Study guide: what a nanobody needs to hold the helix and loop of SdhE

The target is SdhE, the FAD assembly factor, from Alphaproteobacteria; the sequence shown may be one domain of the protein. SdhE helps attach the FAD cofactor to succinate dehydrogenase. The binder is a nanobody, a single antibody domain of 117 residues. Every structure and every binding result below is computed, and none has been measured.

Target sequence: MINYKNNLKKKILFRLIYTGTKESDILFKKYFINKIEDFNLEELNTIIQILSEFSDTEILSLLKKETINNKYDSFINKIIEK
Starting nanobody: QVQLVESGGGLVQPGGSLRLSCAASRSNISNDLVGWYRQAPGKERESVASHLDVDLISYADSVKGRFTISRDNAKNTVYLQMNSLKPEDTAVYYCTTLGDDEDEPSWGQGTQVTVSS

Predicted starting complex, target first:
């Protein structure tokens, strides 16, 4: 009954809510949660990969451009610029 | 509506272990997303562990290597094994689940964990 795209959205939303700091909650809401309906399937899969490879602290650092990951830099820049 | 009941909390000395249980009723949670959250007085609620898939299990940085989330689908139950407990782990611990047909997570009432000498 539930399609694969909606399953990815639910996993992302469930994983990113209540991160324990206000800064990460605010930025994860701004860049992932509020945009969840606008991501296509490829983008949703990329987000799942990022969540599997990085901690919340590491993801926050990428979103703030304090660190750069070569594999995901293009994607991070795209979601930040919107 | 699934009903979630946490148990296994209590008072434990630093370095000790506890195993929290989250028994589900009224609905089967075998295919649900499941997680453990905690909230200490005056602090924000935070994710402790989440089980999104067999290959997508996440932990808060502060508990990695010490806590393990698991599930026993035959018992319709989720667990949190907590080892090497520290005073900073003192909080009310909440079990949460989200099913495929649900729009919002279900939450238990919480179980108190107190780590103190």
């Amino acid at each position: 009954m539930i399609n694969y795209k909606n399953n990815l959205k639910k996993k992302i939303l469930f994983r990113l809510i209540y991160t324990g700091t206000k800064e990460s909650d605010i930025l994860f809401k701004k860049y992932f949660i509020n945009k969840i309906e606008d991501f296509n399937l490829e983008e949703l899969n990329t987000i799942i990969q990022i969540l599997s490879e990085f901690s919340d602290t590491e993801i926050l650092s990428l979103l703030k451009k304090e660190t750069i990951n070569n594999k995901y830099d293009s994607f991070i820049n795209k979601i930040i610029e919107k | 509506q699934v009903q979630l009941v946490e148990s296994g909390g209590g008072l434990v000395q630093p370095g000790g272990s506890l195993r929290l249980s989250c028994a589900a009723s009224r609905s089967n949670i075998s295919n649900d997303l499941v997680g453990w959250y905690r909230q200490a007085p005056g602090k924000e609620r935070e994710s402790v562990a989440s089980h999104l898939d067999v290959d997508l299990i996440s932990y808060a940085d502060s508990v990695k290597g010490r806590f393990t989330i698991s599930r026993d689908n035959a018992k319709n139950t989720v667990y949190l094994q907590m080892n090497s407990l520290k005073p900073e782990d003192t909080a009310v611990y909440y079990c949460t689940t989200l099913g495929d047909d649900e729009d919002e997570p279900s939450w238990g009432q919480g179980t108190q964990v107190t780590v103190s000498s």

Residues are numbered sequentially along each chain as shown, not by an antibody numbering scheme.

The site on the target combines a helix carrying K10, K11, F14 and R15, the loop that follows it from Y18, and a second helical patch with I48 and S52. It is therefore part greasy, part positively charged. In the starting model, the binder's L33 (CDR1) and L52 (CDR2) lie against target K11 and F14, with L33 also touching K10 and L52 touching R15. The binder's D53 forms a salt bridge with target K11, L56 rests on I48 and S52, and S58 hydrogen-bonds to R15. In CDR3, T96 and L98 touch F14, while the backbones of G99, D100 and E102 hydrogen-bond to K10. Framework residues Y37, R45, S47 and W107 meet the loop at Y18. Each mutant below is compared with the current lead, which at first is this starting design.

1. Q: The first mutant makes one change in CDR3, L to W at position 98. How does it compare with the starting design?
A: It is predicted to bind more tightly, and it becomes the current lead. L98 touches target K10 and F14; W98 keeps both and adds L13. A likely reason is that the larger aromatic side chain covers more of the greasy helix surface. The binder's E44 and R45 also gain contacts with the loop at T21 and G20, so W98 may not account for the whole gain.

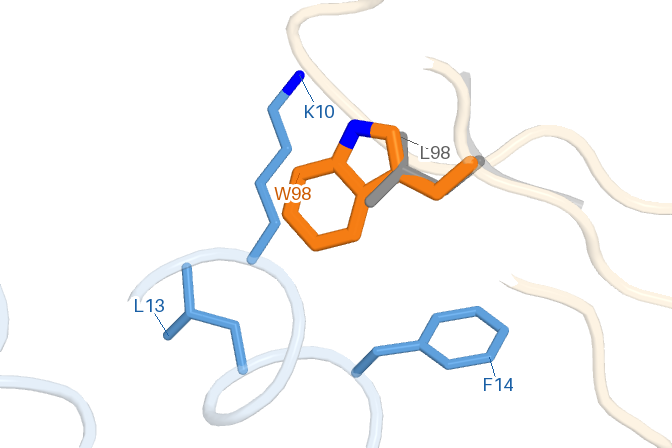
L to W at position 98, with the old side chain in gray, the new one in orange and target residues K10, L13 and F14 in blue. In every panel, a dashed line is a polar contact in that particular model; the text counts only contacts that most of the models share.

2. Q: In CDR2, the next mutant has L to D at position 52. Does an acid work here, close to a lysine?
A: This mutant is predicted to bind much more weakly, so L52 stays. L52 lies against target K11, F14 and R15. D52 forms a salt bridge with K11 but no longer touches F14 or R15. The probable cause is that a small charged group cannot replace a greasy side chain beside F14, and the new salt bridge does not make up for it.

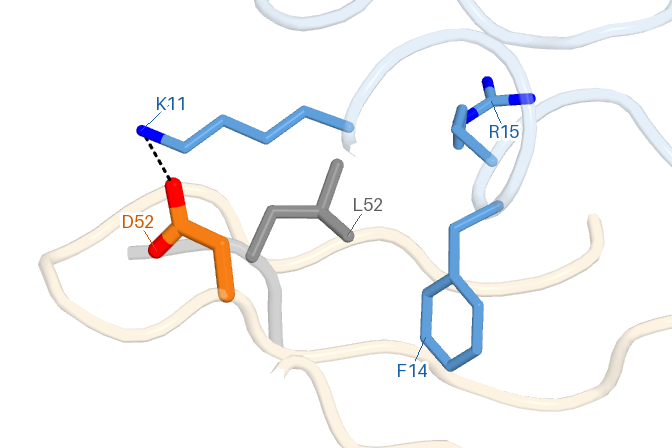
L to D at position 52, shown with target residues K11, F14 and R15.

3. Q: Also in CDR2, L becomes F at position 56. What does the larger, aromatic side chain do?
A: Predicted binding is about the same, and the current lead is kept. F56 holds the contacts that L56 makes with target I48 and S52, and it adds L51. Meanwhile S58 loses its packing against R15, and the binder's E44 and R45 lose contacts with the loop. These gains and losses may roughly cancel.

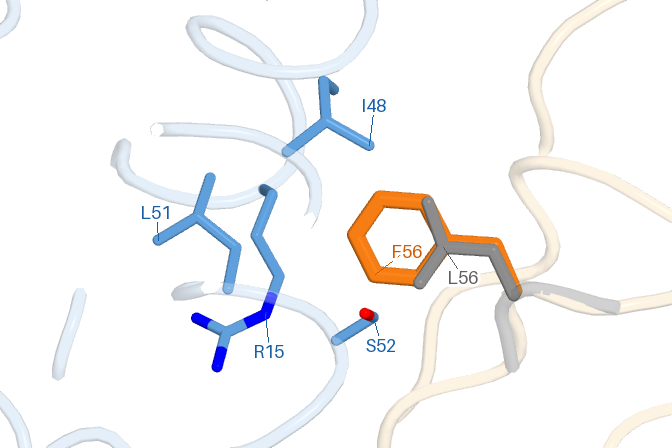
L to F at position 56, shown with target residues R15, I48, L51 and S52.

4. Q: Two changes come together: L to V at position 33 in CDR1 and D to N at position 100 in CDR3. Is the pair an improvement?
A: The pair is predicted to bind more weakly and is set aside. L33 touches target K10, K11 and F14, while the shorter V33 reaches only F14. N100 gains a side-chain hydrogen bond to target N7 and keeps its backbone hydrogen bond to K10. The lost lysine contacts at position 33 may outweigh the new bond, but the two changes are not tested apart.

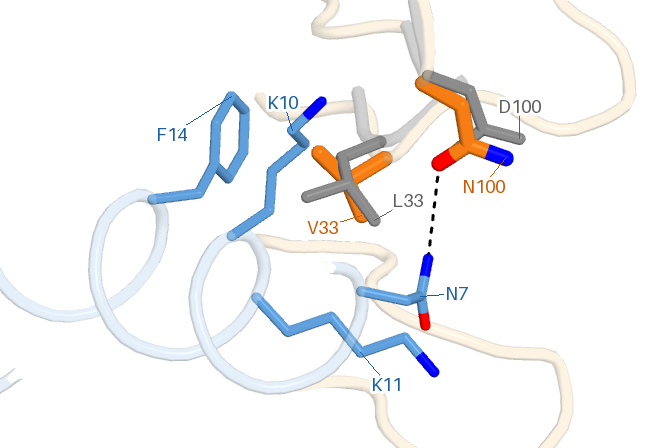
L to V at position 33 and D to N at position 100, shown with target residues N7, K10, K11 and F14.

5. Q: Another pair changes L to P at position 33 and L to A at position 56. How does this mutant fare?
A: Much more weakly than the current lead, according to the prediction, so neither change is carried forward. P33 still touches target K11 and F14 but loses K10. A56 leaves I48 altogether and has only a marginal contact with S52. Both positions give up greasy contact, which fits the result, though the share owed to each is unknown.

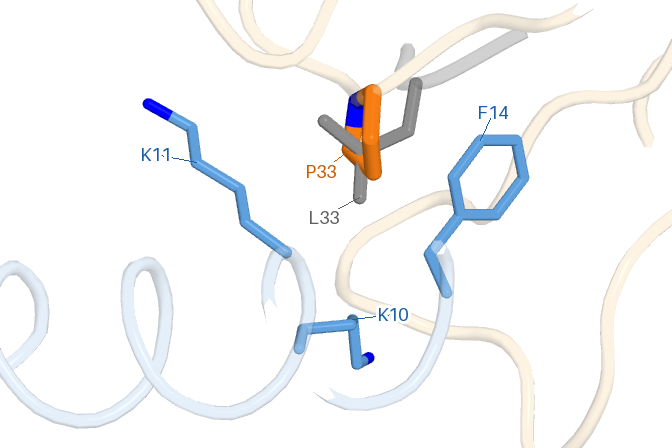
L to P at position 33, shown with target residues K10, K11 and F14.

6. Q: At position 53 in CDR2, D is replaced by E. The charge is the same and the side chain is longer. Does that matter?
A: Hardly: the mutant is predicted to bind about as tightly as the current lead, which stays in place. D53 forms a salt bridge with target K11, and E53 forms it too. Keeping the negative charge probably matters more here than the exact length of the side chain.

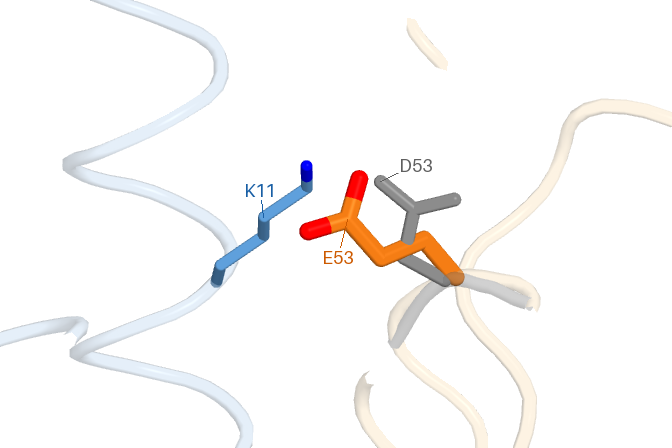
D to E at position 53, shown with target residue K11.

7. Q: Two central leucines become aromatic together, L to Y at position 33 and L to F at position 52. Can the site take both?
A: The prediction says no: this mutant binds much more weakly, and both leucines remain. In the current lead they share target K11 and F14. In the mutant, the model does not settle on a reliable placement for either new side chain, so their contacts cannot be read. Crowding by the two larger rings is possible, but the model cannot show it, nor say which change does more harm.

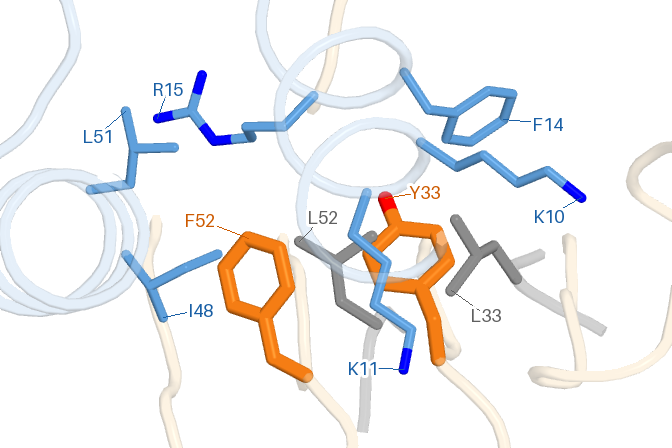
L to F at position 52 and L to Y at position 33, shown with target residues K10, K11, F14, R15, I48 and L51.

8. Q: Low in CDR3, T becomes F at position 96, facing the target's own F14. Do two aromatic residues help each other here?
A: This mutant is predicted to bind more weakly, and T96 is kept. F96 still touches target F14, as T96 does. Around it, though, the binder's P105 loses contact with F14 and W107 loses Y18. The added bulk may disturb these neighbors.

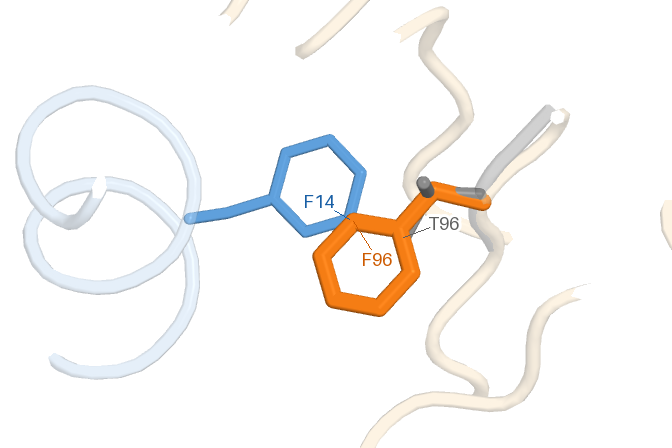
T to F at position 96, shown with target residue F14.

9. Q: D becomes Y at position 101 in CDR3, exchanging a charge for a large aromatic ring. What follows?
A: Nothing much: predicted binding is about the same, and the current lead is unchanged. D101 is at the margin of the interface, with only a faint contact to target K10, and Y101 is no closer. A side chain that meets so little of the target has little to gain or lose.

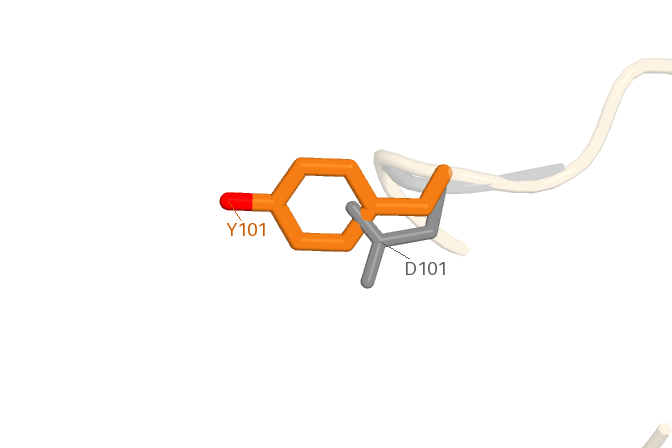
D to Y at position 101, where no target residue is close enough to be drawn.

10. Q: This mutant combines L to D at position 33 with W to L at position 98, which restores the starting residue there. How does it compare?
A: It is predicted to bind much more weakly, so L33 and W98 both stay. D33 gains a salt bridge with target K11 and still touches F14, but it loses K10. L98 gives up the contact with L13 that W98 makes. A charge in a greasy spot and a smaller side chain in CDR3 could both contribute, and this mutant cannot separate them.

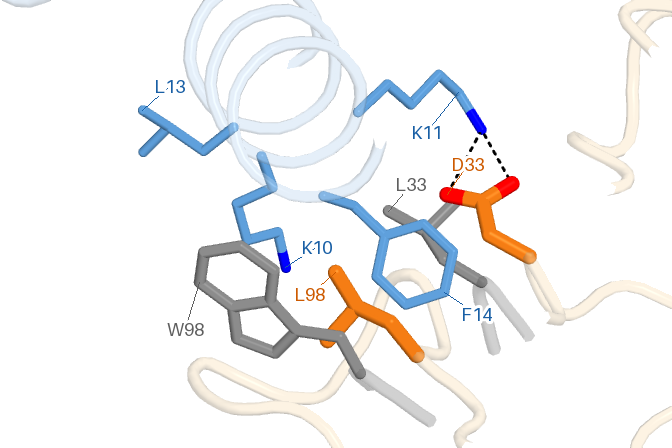
L to D at position 33 and W to L at position 98, shown with target residues K10, K11, L13 and F14.

11. Q: Position 96 changes again, this time from T to S, a slightly smaller side chain that is still polar. Which way does the prediction go?
A: Toward tighter binding, and S96 joins the current lead. The contacts hardly explain it, since S96 touches target F14 just as T96 does and no other contact is seen to change. A small side chain may simply fit well here, but that is a tentative reading.

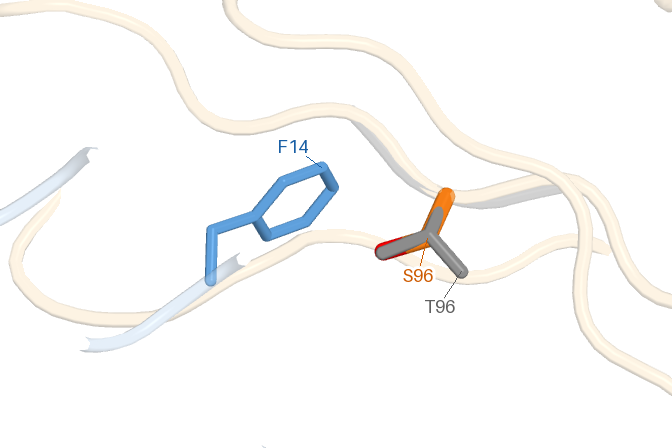
T to S at position 96, shown with target residue F14.

12. Q: L becomes I at position 33, a greasy side chain of the same size but a different shape. Is there a difference?
A: None of note: the mutant is predicted to bind about as tightly as the current lead, which keeps L33. I33 makes the same contacts as L33, with target K10, K11 and F14. Equal size and greasiness plausibly explain the match.

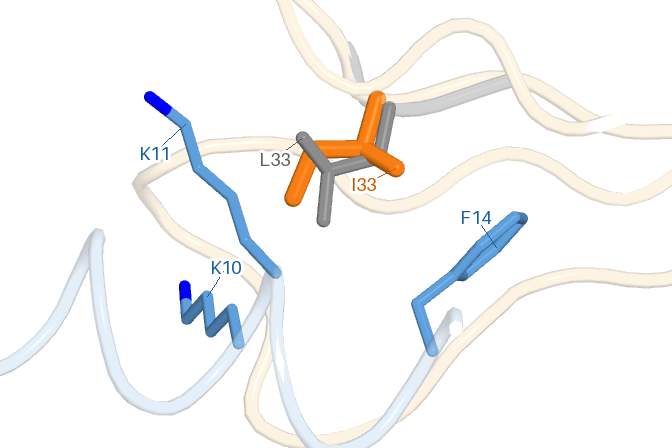
L to I at position 33, shown with target residues K10, K11 and F14.

13. Q: The same L to I at position 33 returns, now joined by S to L at position 58 in CDR2. What does the pair do?
A: The pair is predicted to bind more tightly, and both changes enter the current lead. I33 again keeps its contacts with target K10, K11 and F14. S58 has a hydrogen bond to R15; L58 gives that up but packs against R15, L51 and S52. Because I33 alone makes no clear difference, the gain probably depends on L58, whose greasy side chain covers more of the target. L58 is not tested alone, however. Nearby, S50 gains contact with F14 and D53 packs on K11, while L56 loses S52.

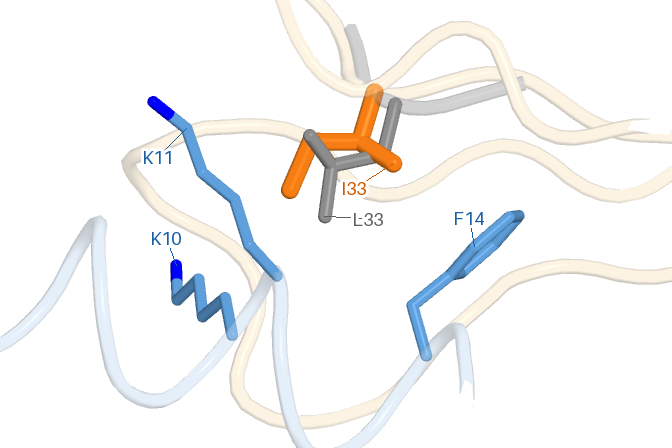
L to I at position 33, shown with target residues K10, K11 and F14.

14. Q: At the tip of CDR2, V becomes P at position 54. Does a stiffer residue change the outcome?
A: Predicted binding is about the same, and V54 is retained. Neither V54 nor P54 has a steady contact with the target. Nearby, L56 regains target S52 while L58 loses it, a small exchange that fits the flat result.

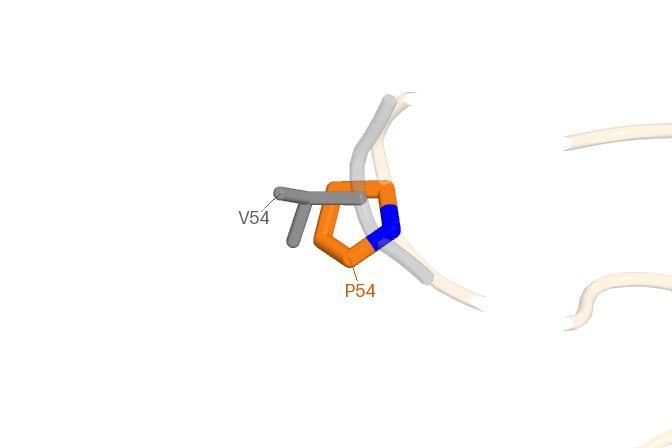
V to P at position 54, where no target residue is close enough to be drawn.

15. Q: S goes back to T at position 96, and D becomes E at position 103, also in CDR3. Does the mutant lose ground?
A: Not noticeably: it is predicted to bind about as tightly as the current lead, which is kept. T96 touches target F14 as S96 does, and position 103 has no steady target contact with either acid. The advantage of S over T at position 96 therefore looks less certain in this context.

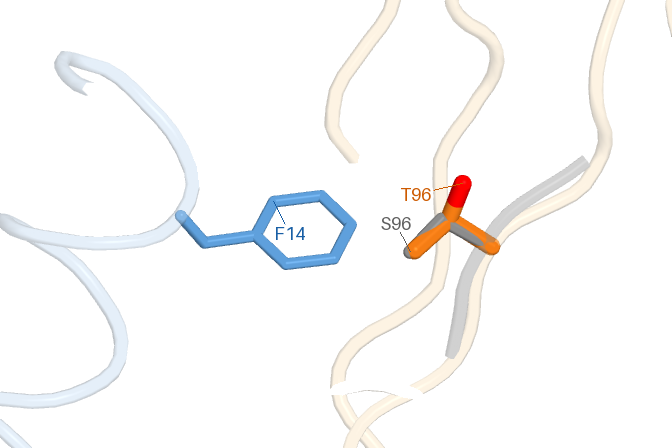
S to T at position 96, shown with target residue F14.

16. Q: Position 52 is tried with L to Y, a large aromatic residue that can also hydrogen-bond. Is it a good exchange?
A: It is predicted to bind much more weakly, and L52 stays. Y52 forms a side-chain hydrogen bond to the backbone of target K11 and still packs on that residue, but it loses F14. Other CDR2 contacts go as well: D53 with K11, L56 with I48, and L58 with L51. Losing the greasy contact with F14 is a likely part of the cost, as it is for D52.

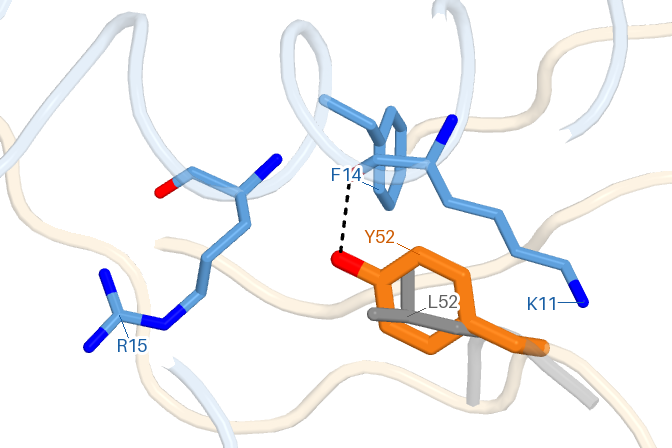
L to Y at position 52, shown with target residues K11, F14 and R15.

17. Q: D to E at position 103 is now tried by itself. What does it do?
A: The mutant is predicted to bind about as tightly as the current lead, so D103 remains. Neither residue has a steady contact with the target. The charge is also unchanged, so a flat result is unsurprising.

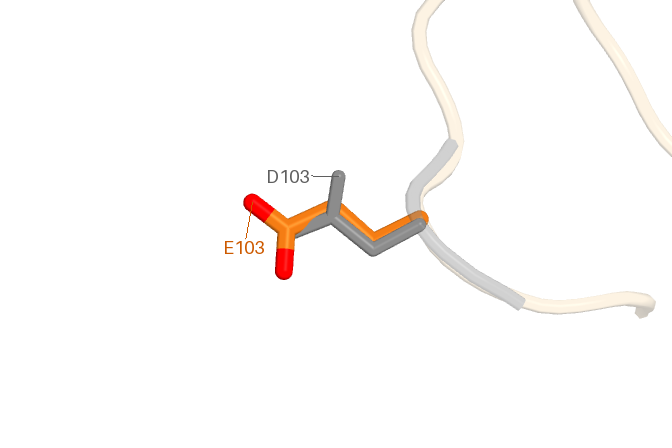
D to E at position 103, where no target residue is close enough to be drawn.

18. Q: N becomes D at position 28 in CDR1, together with S to T at position 96. Does this pair shift the balance?
A: No clear shift appears; predicted binding is about the same, and the current lead stands. Position 28 has no steady target contact before or after, and T96 keeps the contact with target F14. The binder's E46 gains a contact with T19, with no visible benefit overall.

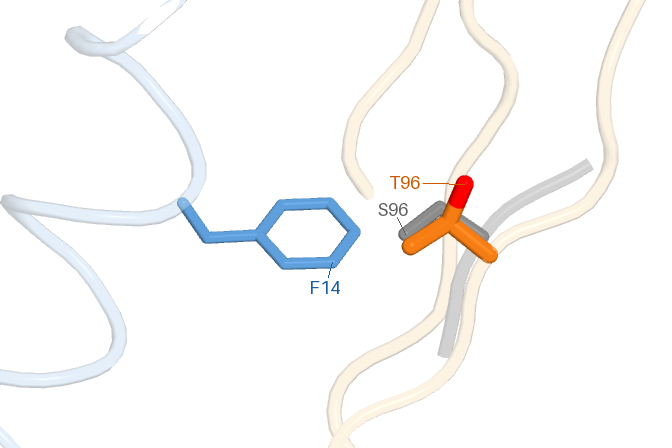
S to T at position 96, shown with target residue F14.

19. Q: Two CDR2 changes come together: S to D at position 50 and L to I at position 52. I serves well at position 33; does it serve here?
A: Not in this pair, which is predicted to bind much more weakly and is not adopted. In the current lead, S50 touches target F14, and L52 touches K11 and F14. The model gives no dependable placement for D50 or I52, so the contacts cannot explain the loss. A charge placed near F14 is one plausible cause, but I52 is not tested without it.

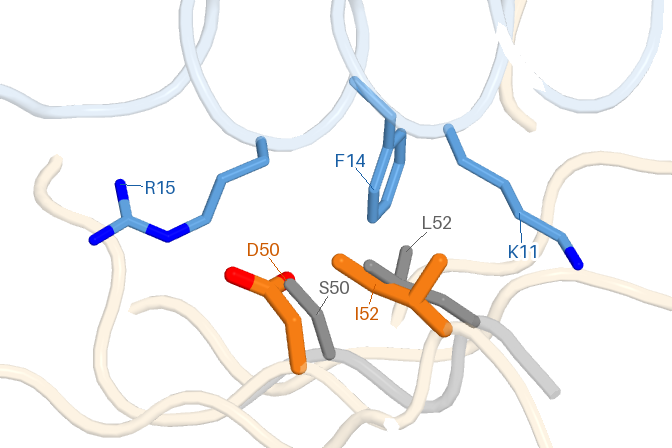
L to I at position 52 and S to D at position 50, shown with target residues K11, F14 and R15.

The overall best is the design that emerges from mutant 13. It differs from the start by I33, L58, S96 and W98, and it is predicted to bind much more tightly than the starting design.

Final nanobody: QVQLVESGGGLVQPGGSLRLSCAASRSNISNDIVGWYRQAPGKERESVASHLDVDLILYADSVKGRFTISRDNAKNTVYLQMNSLKPEDTAVYYCSTWGDDEDEPSWGQGTQVTVSS

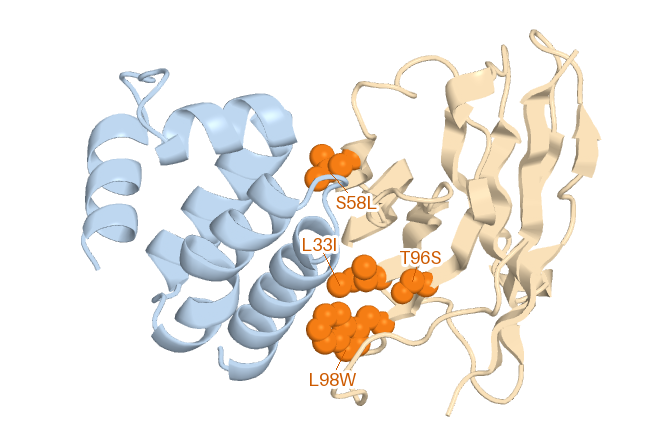
The whole final complex, with the target in pale blue, the binder in pale orange and the side chains that differ from the start as orange spheres.

What does this target want from a binder? The predictions favor greasy side chains along the helix around F14. Position 52 is the most demanding: L is kept, while D and Y each lead to much weaker predicted binding when tried alone. F and I also fail there, but only alongside other changes. Position 33 accepts L or I equally. V, P, Y and D all appear in weaker mutants, each with a second change, so they are doubtful rather than excluded.

Position 98 favors W, which reaches L13 as well as K10 and F14. Position 58 probably favors L, which packs on R15, L51 and S52, although its gain comes together with I33. Position 56 takes L or F; A looks risky, but is tried only with P33. Position 96 suits a small residue, S or T, better than F, and the edge of S over T is uncertain.

Charge needs the right place. At position 53, either D or E can pair with K11. At position 52, D also pairs with K11, yet predicted binding falls sharply. A salt bridge is therefore a poor reason to give up greasy contact with F14. D at position 50 is also best avoided, with the caution that it is tried only together with I52.

Positions 54, 101 and 103 have little or no target contact, and the changes tried there make little difference. The backbone hydrogen bonds from G99, D100 and E102 to K10, and the framework contacts of Y37, R45, S47 and W107 with Y18, are present in both the first and final models. They are worth preserving, though no mutant tests them directly. The contacts of E44 and R45 with G20 and T21 come and go even when predicted binding holds steady, so they are a weak guide on their own.